The target was a DNA methyltransferase, or possibly one domain of it, with this sequence: MSSTNGKVLPRELYPTPLEVVDALISKLTVRPTDKFLEPCYGTGAIFEKIALPQSQKSFAEIEKGIDYLTTDFGTQDVIITNPPFSLTEEFIRKSLSELAPDGTMAYLQRVNYLGSKKRLPFWFEIGFPPKCPIIVPRPRFVGGGSDSCEYAWFIWDNGNRFDIPQGLSHIVSVGHEVAA

The binding site combined target helix residues (R93, L96, S97, E98, E125 and I126), the strand residue W156, and loop residues (D72, G74, T75, L99, A100, P101 and N158). It offered nonpolar side chains, accessible backbone groups and charges of both signs.

The starting design was a 72-residue minibinder: MSEIFAEVRRFIKTNIQAKMKLRKAAETGPEGAKERFIDYIKSRFGDNPEVVAFAESILEEASEEYRRRARR

Computed backbone of the complex, before any changes:
């Protein structure tokens, strides 16, 4: 979820911009038997775009009575979400514990999440996401003001389902491509 | 043999999926969480019975430590 230029707004009130989701999905190849989980359904912006049968997709959403942190969804092949900011560390830990050995997960988050002093112990424990494409241009969240923060998809991709380079890179939102 | 056990222990200490799966298995008991931990060890080291037994001993140590802390 986003914030606006130093002002505190409820992050869960801002849907994930579709062009940001579309850019990620355009790099994703799911397998026919994959199981998908979205830990924070929100408005369904991500969930609804995953090209798998409904019987292979699950979600959690606290506003719908399904608390991700207390629900065991079993092993999942693909986990993609825009998490609640305050619970992102716990969500990442749980997702890593439930991810298939060759699974793939992607979390939308502000780039400065990687650099905060208070999260240094977390990142020393976890390590940085092996794939970390920075979203260009900066996303605009509906209902929020201008967003001055860079965002990235934090990606763990043992199964190599994302056609995205290792390390830092860019991912250009749909409709914003530049000539090579 | 001791080289592979050292490698397994190092993997569990440094690989984040292994660490998180072990932690979850130790806290919640043997059902799906244990299976996910053991499957992850197998994905790296193969279906080697001695390695699996060693990983299970690491899990038992972690579970015992968790129970010890919970009794306090």
């Amino acid at each position: 979820m986003s914030s606006t230029n130093g002002k505190v707004l409820p992050r869960e009130l801002y849907p994930t911009p579709l062009e940001v989701v579309d850019a990620l999905i355009s790099k994703l190849t799911v397998r026919p038997t994959d199981k998908f989980l979205e830990p924070c359904y929100g408005t369904g912006a991500i969930f609804e775009k995953i090209a798998l049968p409904q019987s292979q997709k699950s979600f959690a959403e606290i506003e719908k009575g399904i608390d991700y942190l207390t629900t065991d969804f079993g092993t999942q092949d693909v986990i993609i979400t825009n998490p609640p900011f305050s619970l992102t560390e716990e969500f990442i830990r749980k997702s890593l514990s439930e991810l298939a050995p060759d699974g793939t997960m992607a979390y939308l988050q502000r780039v400065n999440y990687l650099g905060s002093k208070k999260r240094l112990p977390f990142w020393f424990e976890i390590g940085f996401p092996p794939k970390c494409p920075i979203i260009v241009p900066r996303p605009r969240f509906v209902g929020g003001g201008s967003d001055s923060c860079e965002y990235a998809w934090f990606i763990w991709d043992n199964g190599n389902r994302f056609d995205i380079p290792q390390g830092l890179s860019h991912i250009v939102s749909v409709g914003h491509e530049v000539a090579a | 043999m001791s080289e592979i056990f050292a490698e397994v222990r190092r993997f569990i200490k440094t690989n984040i999926q292994a660490k998180m799966k072990l932690r979850k298995a130790a806290e919640t008991g043997p059902e799906g969480a244990k299976e996910r931990f053991i499957d992850y060890i197998k994905s790296r080291f193969g279906d080697n019975p001695e390695v699996v037994a060693f990983a299970e001993s690491i899990l038992e140590e972690a579970s015992e430590e968790y129970r010890r802390r919970a009794r306090r």

On binder helix 2, I16 lay against target L96 and I126, Q17 against target L99, and M20 against target R93, L96 and S97. Binder K19 and K21 hydrogen-bonded to the target backbone, R23 paired with target E125, and K24 touched target S97. On binder helix 3, R36 formed a salt bridge with target D72, while Y40 and S43 met target P101.

All structures and binding effects described here were computed, not measured. Each variant carried swaps in the binder and was compared with its parent, the best design at that point.

## Variant 1

The swaps were K19->T + S43->L, and the predicted hold on the target was much looser. In the parent, binder K19 hydrogen-bonded to the backbone of target E125, and binder S43 touched target P101. The variant could not be placed reliably on the target. Threonine may have been too short or leucine too bulky, but their effects were not separable.

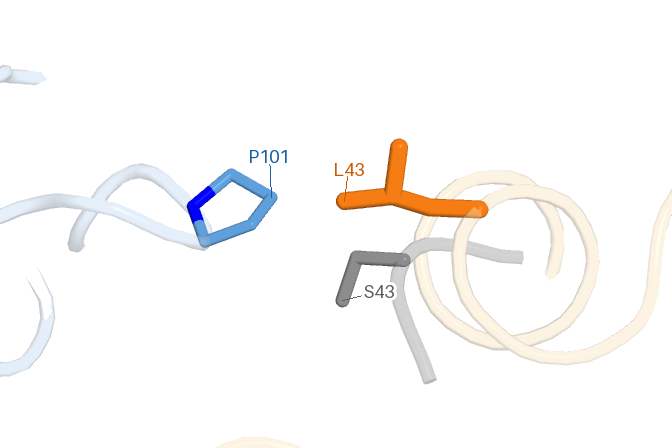
Binder S43->L beside target P101, with the old side chain in gray, the new one in orange and the target in blue. These views use one predicted model apiece and draw its polar contacts as dashes; the text counts only contacts that most of the models share.

## Variant 2

M20->Y + K21->R was predicted to make a far looser binder than the parent. Binder M20 had rested on target R93, L96 and S97, while binder K21 had hydrogen-bonded to the backbone of target L96 and L99. No dependable complex emerged. Both swaps put a broad, flat group in place of a slender chain end, which may have crowded the interface.

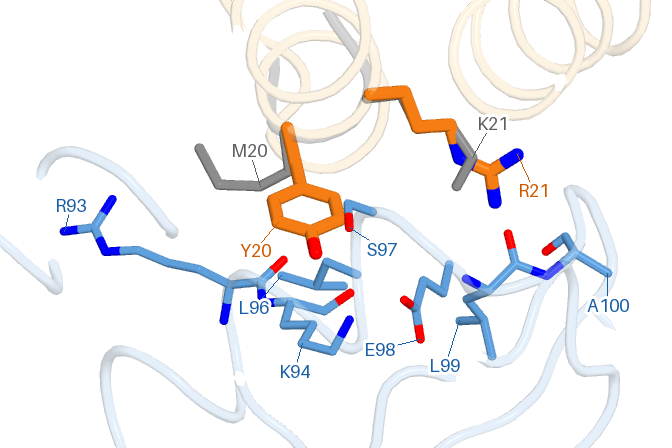
Binder M20->Y + K21->R laid onto the parent's pose, near target R93, L96, S97 and L99.

## Variant 3

The binder with I16->V was expected to bind more avidly than the parent, and it became the new parent. Valine, one carbon smaller, kept the nonpolar contacts with target L96 and I126. In this design, binder M20 also reached target E125 and I126, and binder Q17 hydrogen-bonded to the backbone of target A100 and P101. The smaller side chain may therefore have let helix 2 settle more favorably.

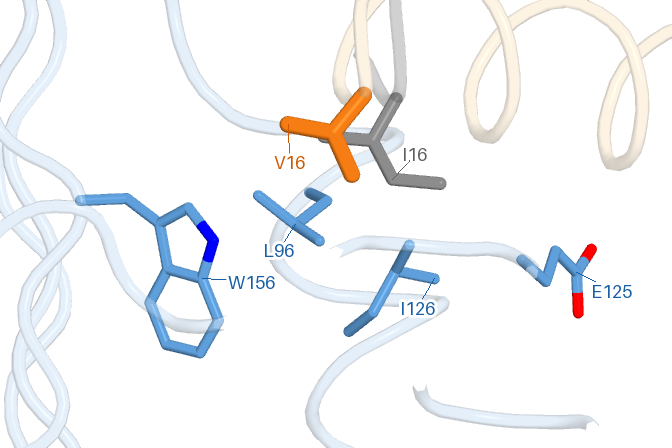
Binder I16->V with target L96, E125, I126 and W156.

## Variant 4

Predicted affinity after M20->A was sharply reduced. The binder's methionine had bridged two helical parts of the target, one bearing R93, L96 and S97 and the other E125 and I126. Alanine's methyl group probably could not fill that space, although the variant's binding geometry was too uncertain to show this.

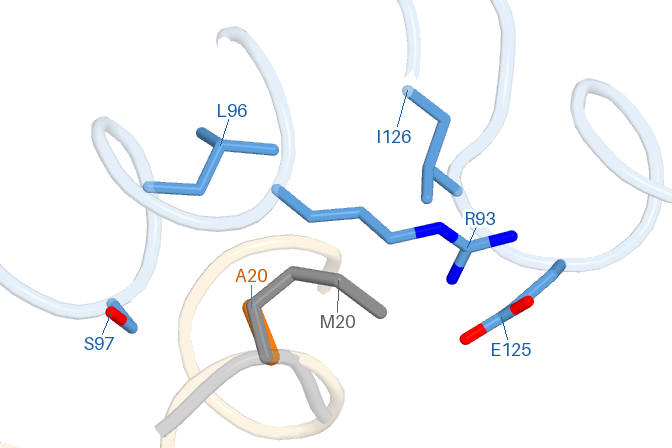
Binder M20->A among target R93, L96, S97, E125 and I126.

## Variant 5

K19->N + K21->N, both in binder helix 2, strongly disfavored binding in the prediction. The lysines had hydrogen-bonded to the target backbone, K19 at target E125 and K21 at target L96 and L99. Asparagine can also donate hydrogen bonds, but it is shorter and uncharged and may have failed to reach. The variant gave no trustworthy arrangement in which to check.

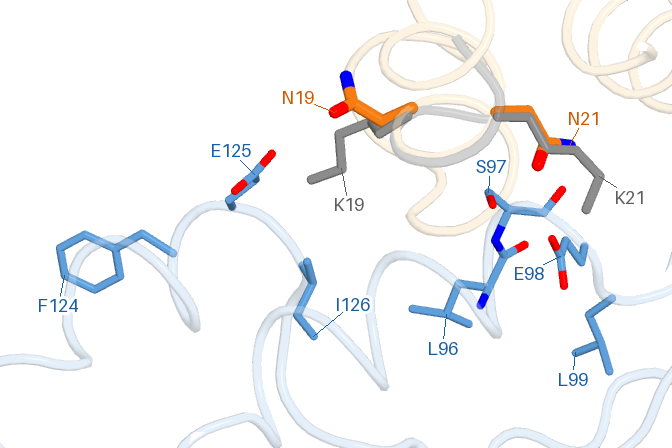
Binder K19->N + K21->N overlaid on the parent's pose, with target L96, S97, L99 and E125.

## Variant 6

The Q17->L + R36->A variant was computed to bind much more weakly than the parent, and its position on the target was unresolved. Binder Q17 had hydrogen-bonded to the backbone of target A100 and P101, and binder R36 had formed the salt bridge with target D72. Neither nonpolar replacement could supply such side-chain bonds, so either might have caused the loss.

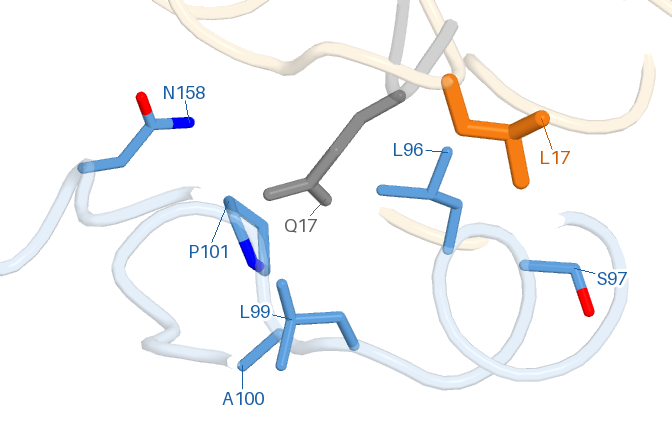
Binder Q17->L near target L99, A100, P101 and N158.

## Variant 7

With Q17->N + R36->H, the modelled grip on the target was far looser. These side chains were still polar, yet no convincing bound structure resulted. Polarity alone was apparently insufficient at one or both positions, perhaps because reaching the backbone of target A100 and P101, or the carboxylate of target D72, required length.

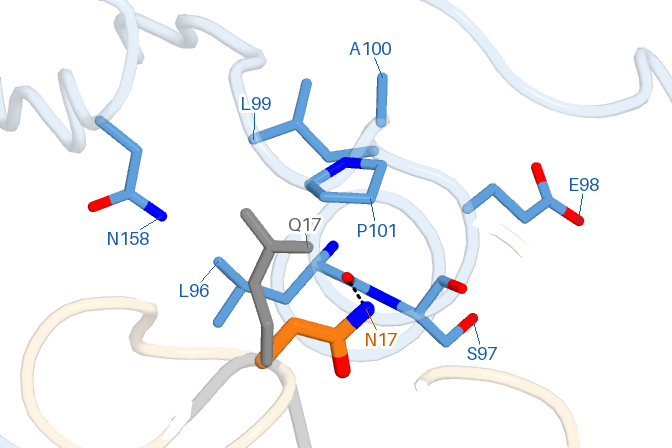
Binder Q17->N alongside target L99, A100, P101 and N158.

## Variant 8

K21->N alone was predicted to make the binder much looser than the parent. Asparagine still touched target S97 but lost the hydrogen bonds to the backbone of target L96 and L99. Binder K24 also left target S97, and binder P30 left target D72. New hydrogen bonds from binder Q17 to target N158 and the L99 backbone did not compensate, suggesting that lysine's long reach to the backbone was an important anchor.

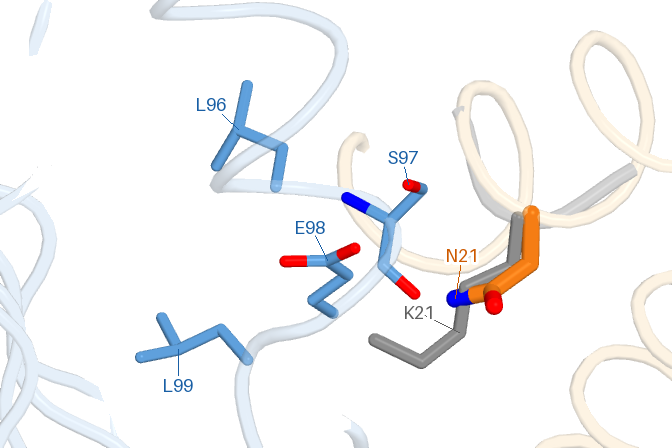
Binder K21->N with target L96, S97, E98 and L99.

## Variant 9

The binder carrying M20->L + R36->D was expected to bind far less avidly than the parent. Its contacts could not be assigned with confidence. Aspartate would have put a negative charge where arginine had paired with target D72, a plausible source of repulsion. Branched leucine may also have fitted poorly in methionine's place against target L96 and I126.

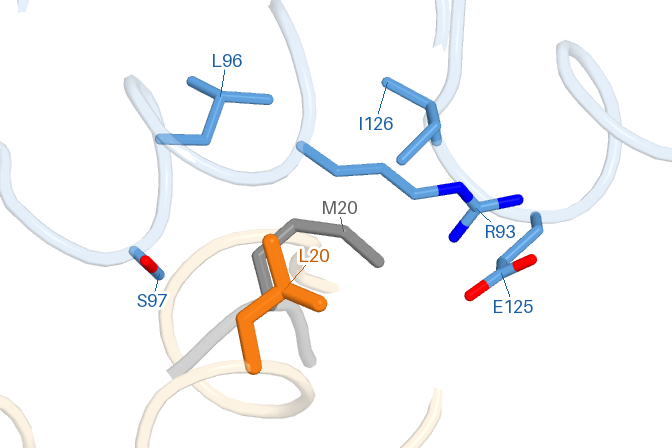
Binder M20->L among target R93, L96, S97, E125 and I126.

## Variant 10

Computed affinity after K21->V + R23->F fell steeply. Valine kept contact with target S97 but lost lysine's backbone hydrogen bonds, and binder Q17 gained the same bonds as in variant 8. Phenylalanine removed the positive charge next to target R93, but gave up the packing there and only grazed target E125. Any relief of repulsion seemed to be outweighed by the lost contacts.

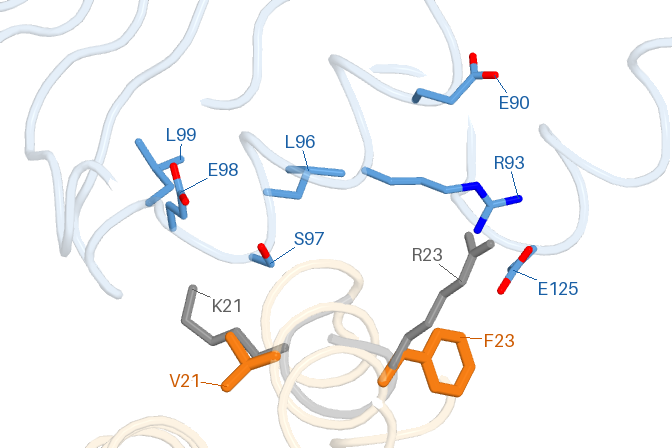
Binder K21->V + R23->F with target R93, L96, S97, L99 and E125.

## Variant 11

K21->R + S43->K heavily disfavored predicted binding and left no well-defined complex. Arginine preserved the charge at binder position 21, but its wider tip may not have suited the backbone of target L96 and L99. Alternatively, a long, charged lysine may have been unwelcome where serine had met target P101.

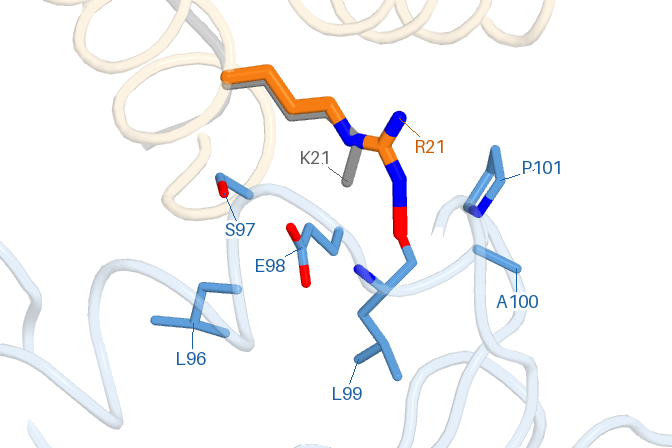
Binder K21->R beside the target stretch from L96 to P101.

## Variant 12

Against the parent, the R36->Y variant was modelled as a far weaker binder. Tyrosine still leaned on target E98 from helix 3, but a hydrogen bond replaced the salt bridge with target D72. Elsewhere, binder K24 gained a salt bridge with target E98, and binder P30 lost touch with target D72. This suggested that the aspartate was better served by a positive partner than by a neutral donor.

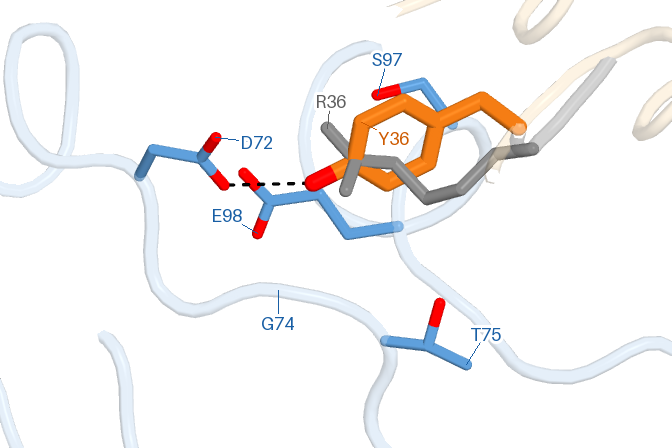
Binder R36->Y near target D72, G74, T75 and E98.

## Variant 13

The swap was V16->W, and the predicted hold became much looser. Valine had fitted against target L96 and I126, whereas the tryptophan variant found no reliable placement. Its large ring system probably needed more room than this nonpolar patch offered.

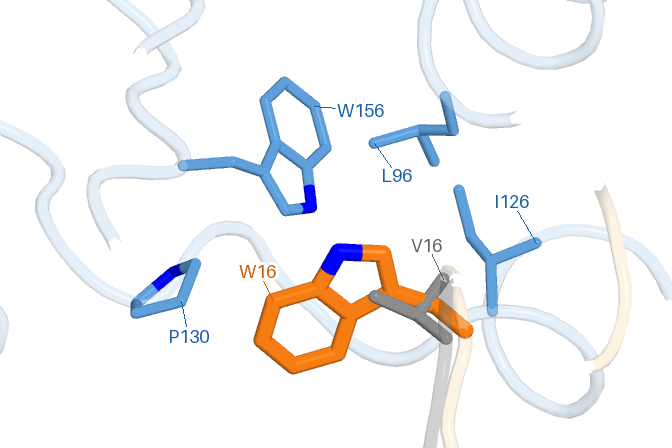
Binder V16->W with target L96, I126, P130 and W156.

## Variant 14

K21->E was predicted to loosen binding greatly relative to the parent. The bound geometry was uncertain, but the chemistry offered a likely reason. Lysine had donated hydrogen bonds to the backbone of target L96 and L99, whereas a glutamate carboxylate cannot donate them and tends to repel carbonyl oxygens.

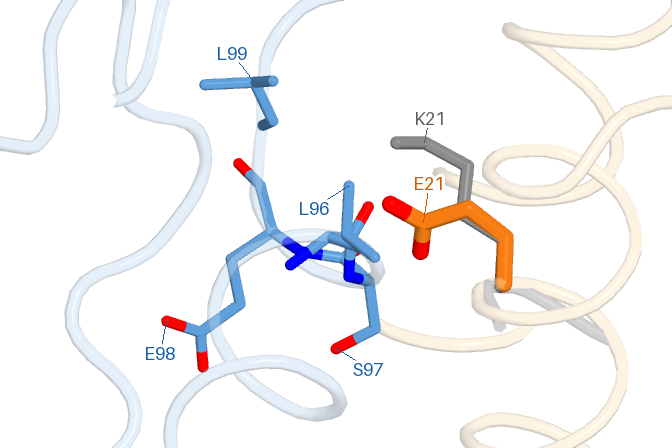
Binder K21->E superimposed on the parent's pose, with target L96, S97, E98 and L99.

## Variant 15

The binder with K24->H + Y40->H was expected to bind more avidly than the parent, and both swaps were carried forward. Binder H24 kept the contact with target S97 without lysine's positive charge near target K94, and binder H40 stayed against target P101. Binder R36 gained contact with target G74, while binder K21 lost its bond to the backbone of target L96 but kept that to L99. Reduced repulsion was a plausible explanation, although neither swap was tested alone.

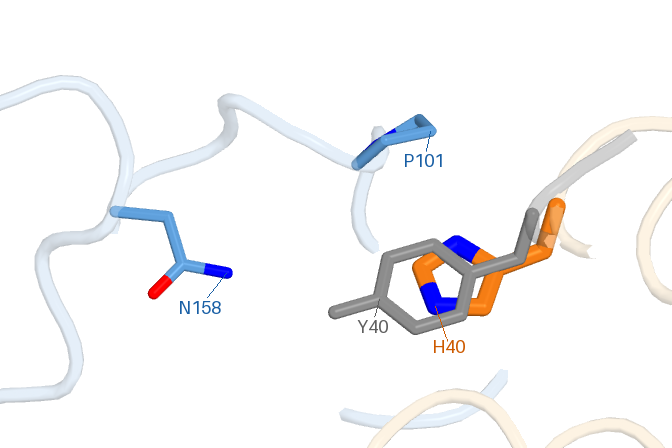
Binder Y40->H beside target P101 and N158.

## Variant 16

Predicted affinity after H24->S + P30->K improved, and this variant became the parent. Serine only brushed target S97, on which histidine had rested. In a binder loop, proline had made marginal contact with target D72, and the lysine replacing it found no lasting partner. Binder R36 also lost its contact with target G74. These contacts did not explain the gain.

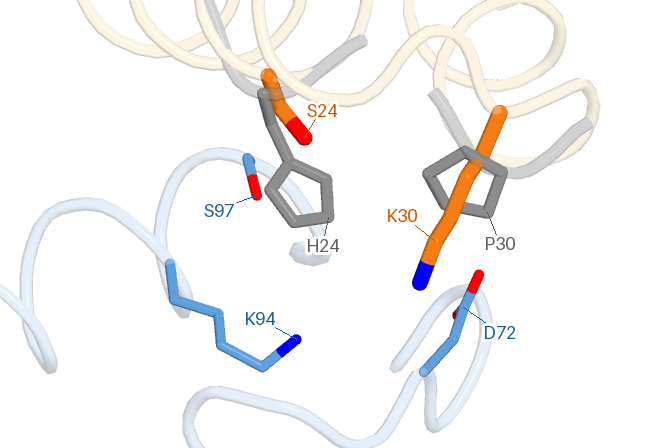
Binder H24->S + P30->K with target D72, K94 and S97.

## Variant 17

V16->M in binder helix 2 strongly disfavored modelled binding. Methionine kept target I126 and extended to target G127, P130 and W156, but no longer touched target L96. Taken with the isoleucine and tryptophan results, this suggested that a compact fit against target L96 and I126 mattered more than a wider spread of contacts.

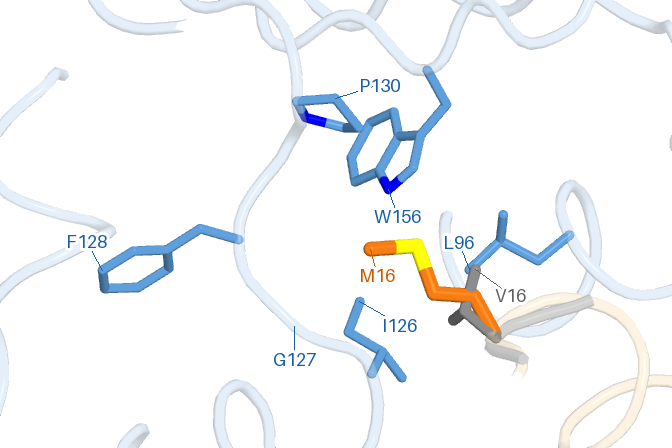
Binder V16->M among target L96, I126, G127, P130 and W156.

## Variant 18

Made on the updated parent, the K21->N variant was computed to bind much more weakly. Here binder K21 had touched target S97 and hydrogen-bonded to the backbone of target L99, and with asparagine no credible complex formed. Lysine thus appeared to remain important even without its earlier bond to target L96.

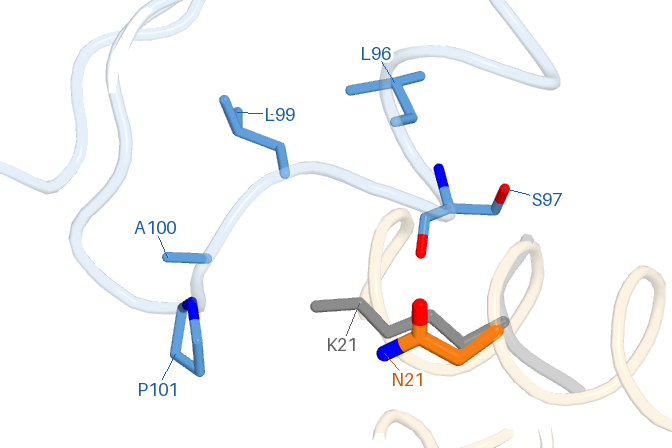
Binder K21->N near target L96, S97, L99, A100 and P101.

## The resulting design

The best design overall was variant 16, predicted to bind far better than the start and with a confidently modelled interface. Its net changes were I16->V + K24->S + P30->K + Y40->H.

Its sequence was: MSEIFAEVRRFIKTNVQAKMKLRSAAETGKEGAKERFIDHIKSRFGDNPEVVAFAESILEEASEEYRRRARR

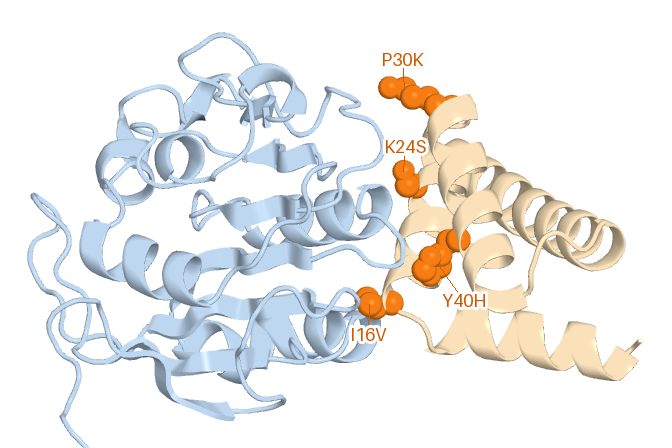
The whole final complex, with the target in pale blue, the binder in pale orange and side chains that differ from the start as orange spheres.

## What the predictions favored

Single swaps pointed to binder positions 16, 20, 21 and 36 as carrying the interface. The predictions favored a small, branched valine at 16 against target L96 and I126, and a long, flexible methionine at 20 spanning the helical surface from target R93 to I126. They favored lysine at 21 to reach the backbone of target L99, and arginine at 36 to pair with target D72.

Evidence elsewhere came only from paired swaps and was less decisive. The best design kept long polar side chains at binder Q17 and K19, bonded to the backbone of target A100 and E125 respectively. Binder R23 paired with target E125, and binder H40 and S43 lay against target P101. Both improvements involving position 24 left a largely uncharged residue there, in place of the starting lysine near target K94.

The predictions argued against enlarging binder position 16, cutting position 20 back to alanine, placing a short or acidic residue at 21, and trading the salt bridge at 36 for a neutral hydrogen bond.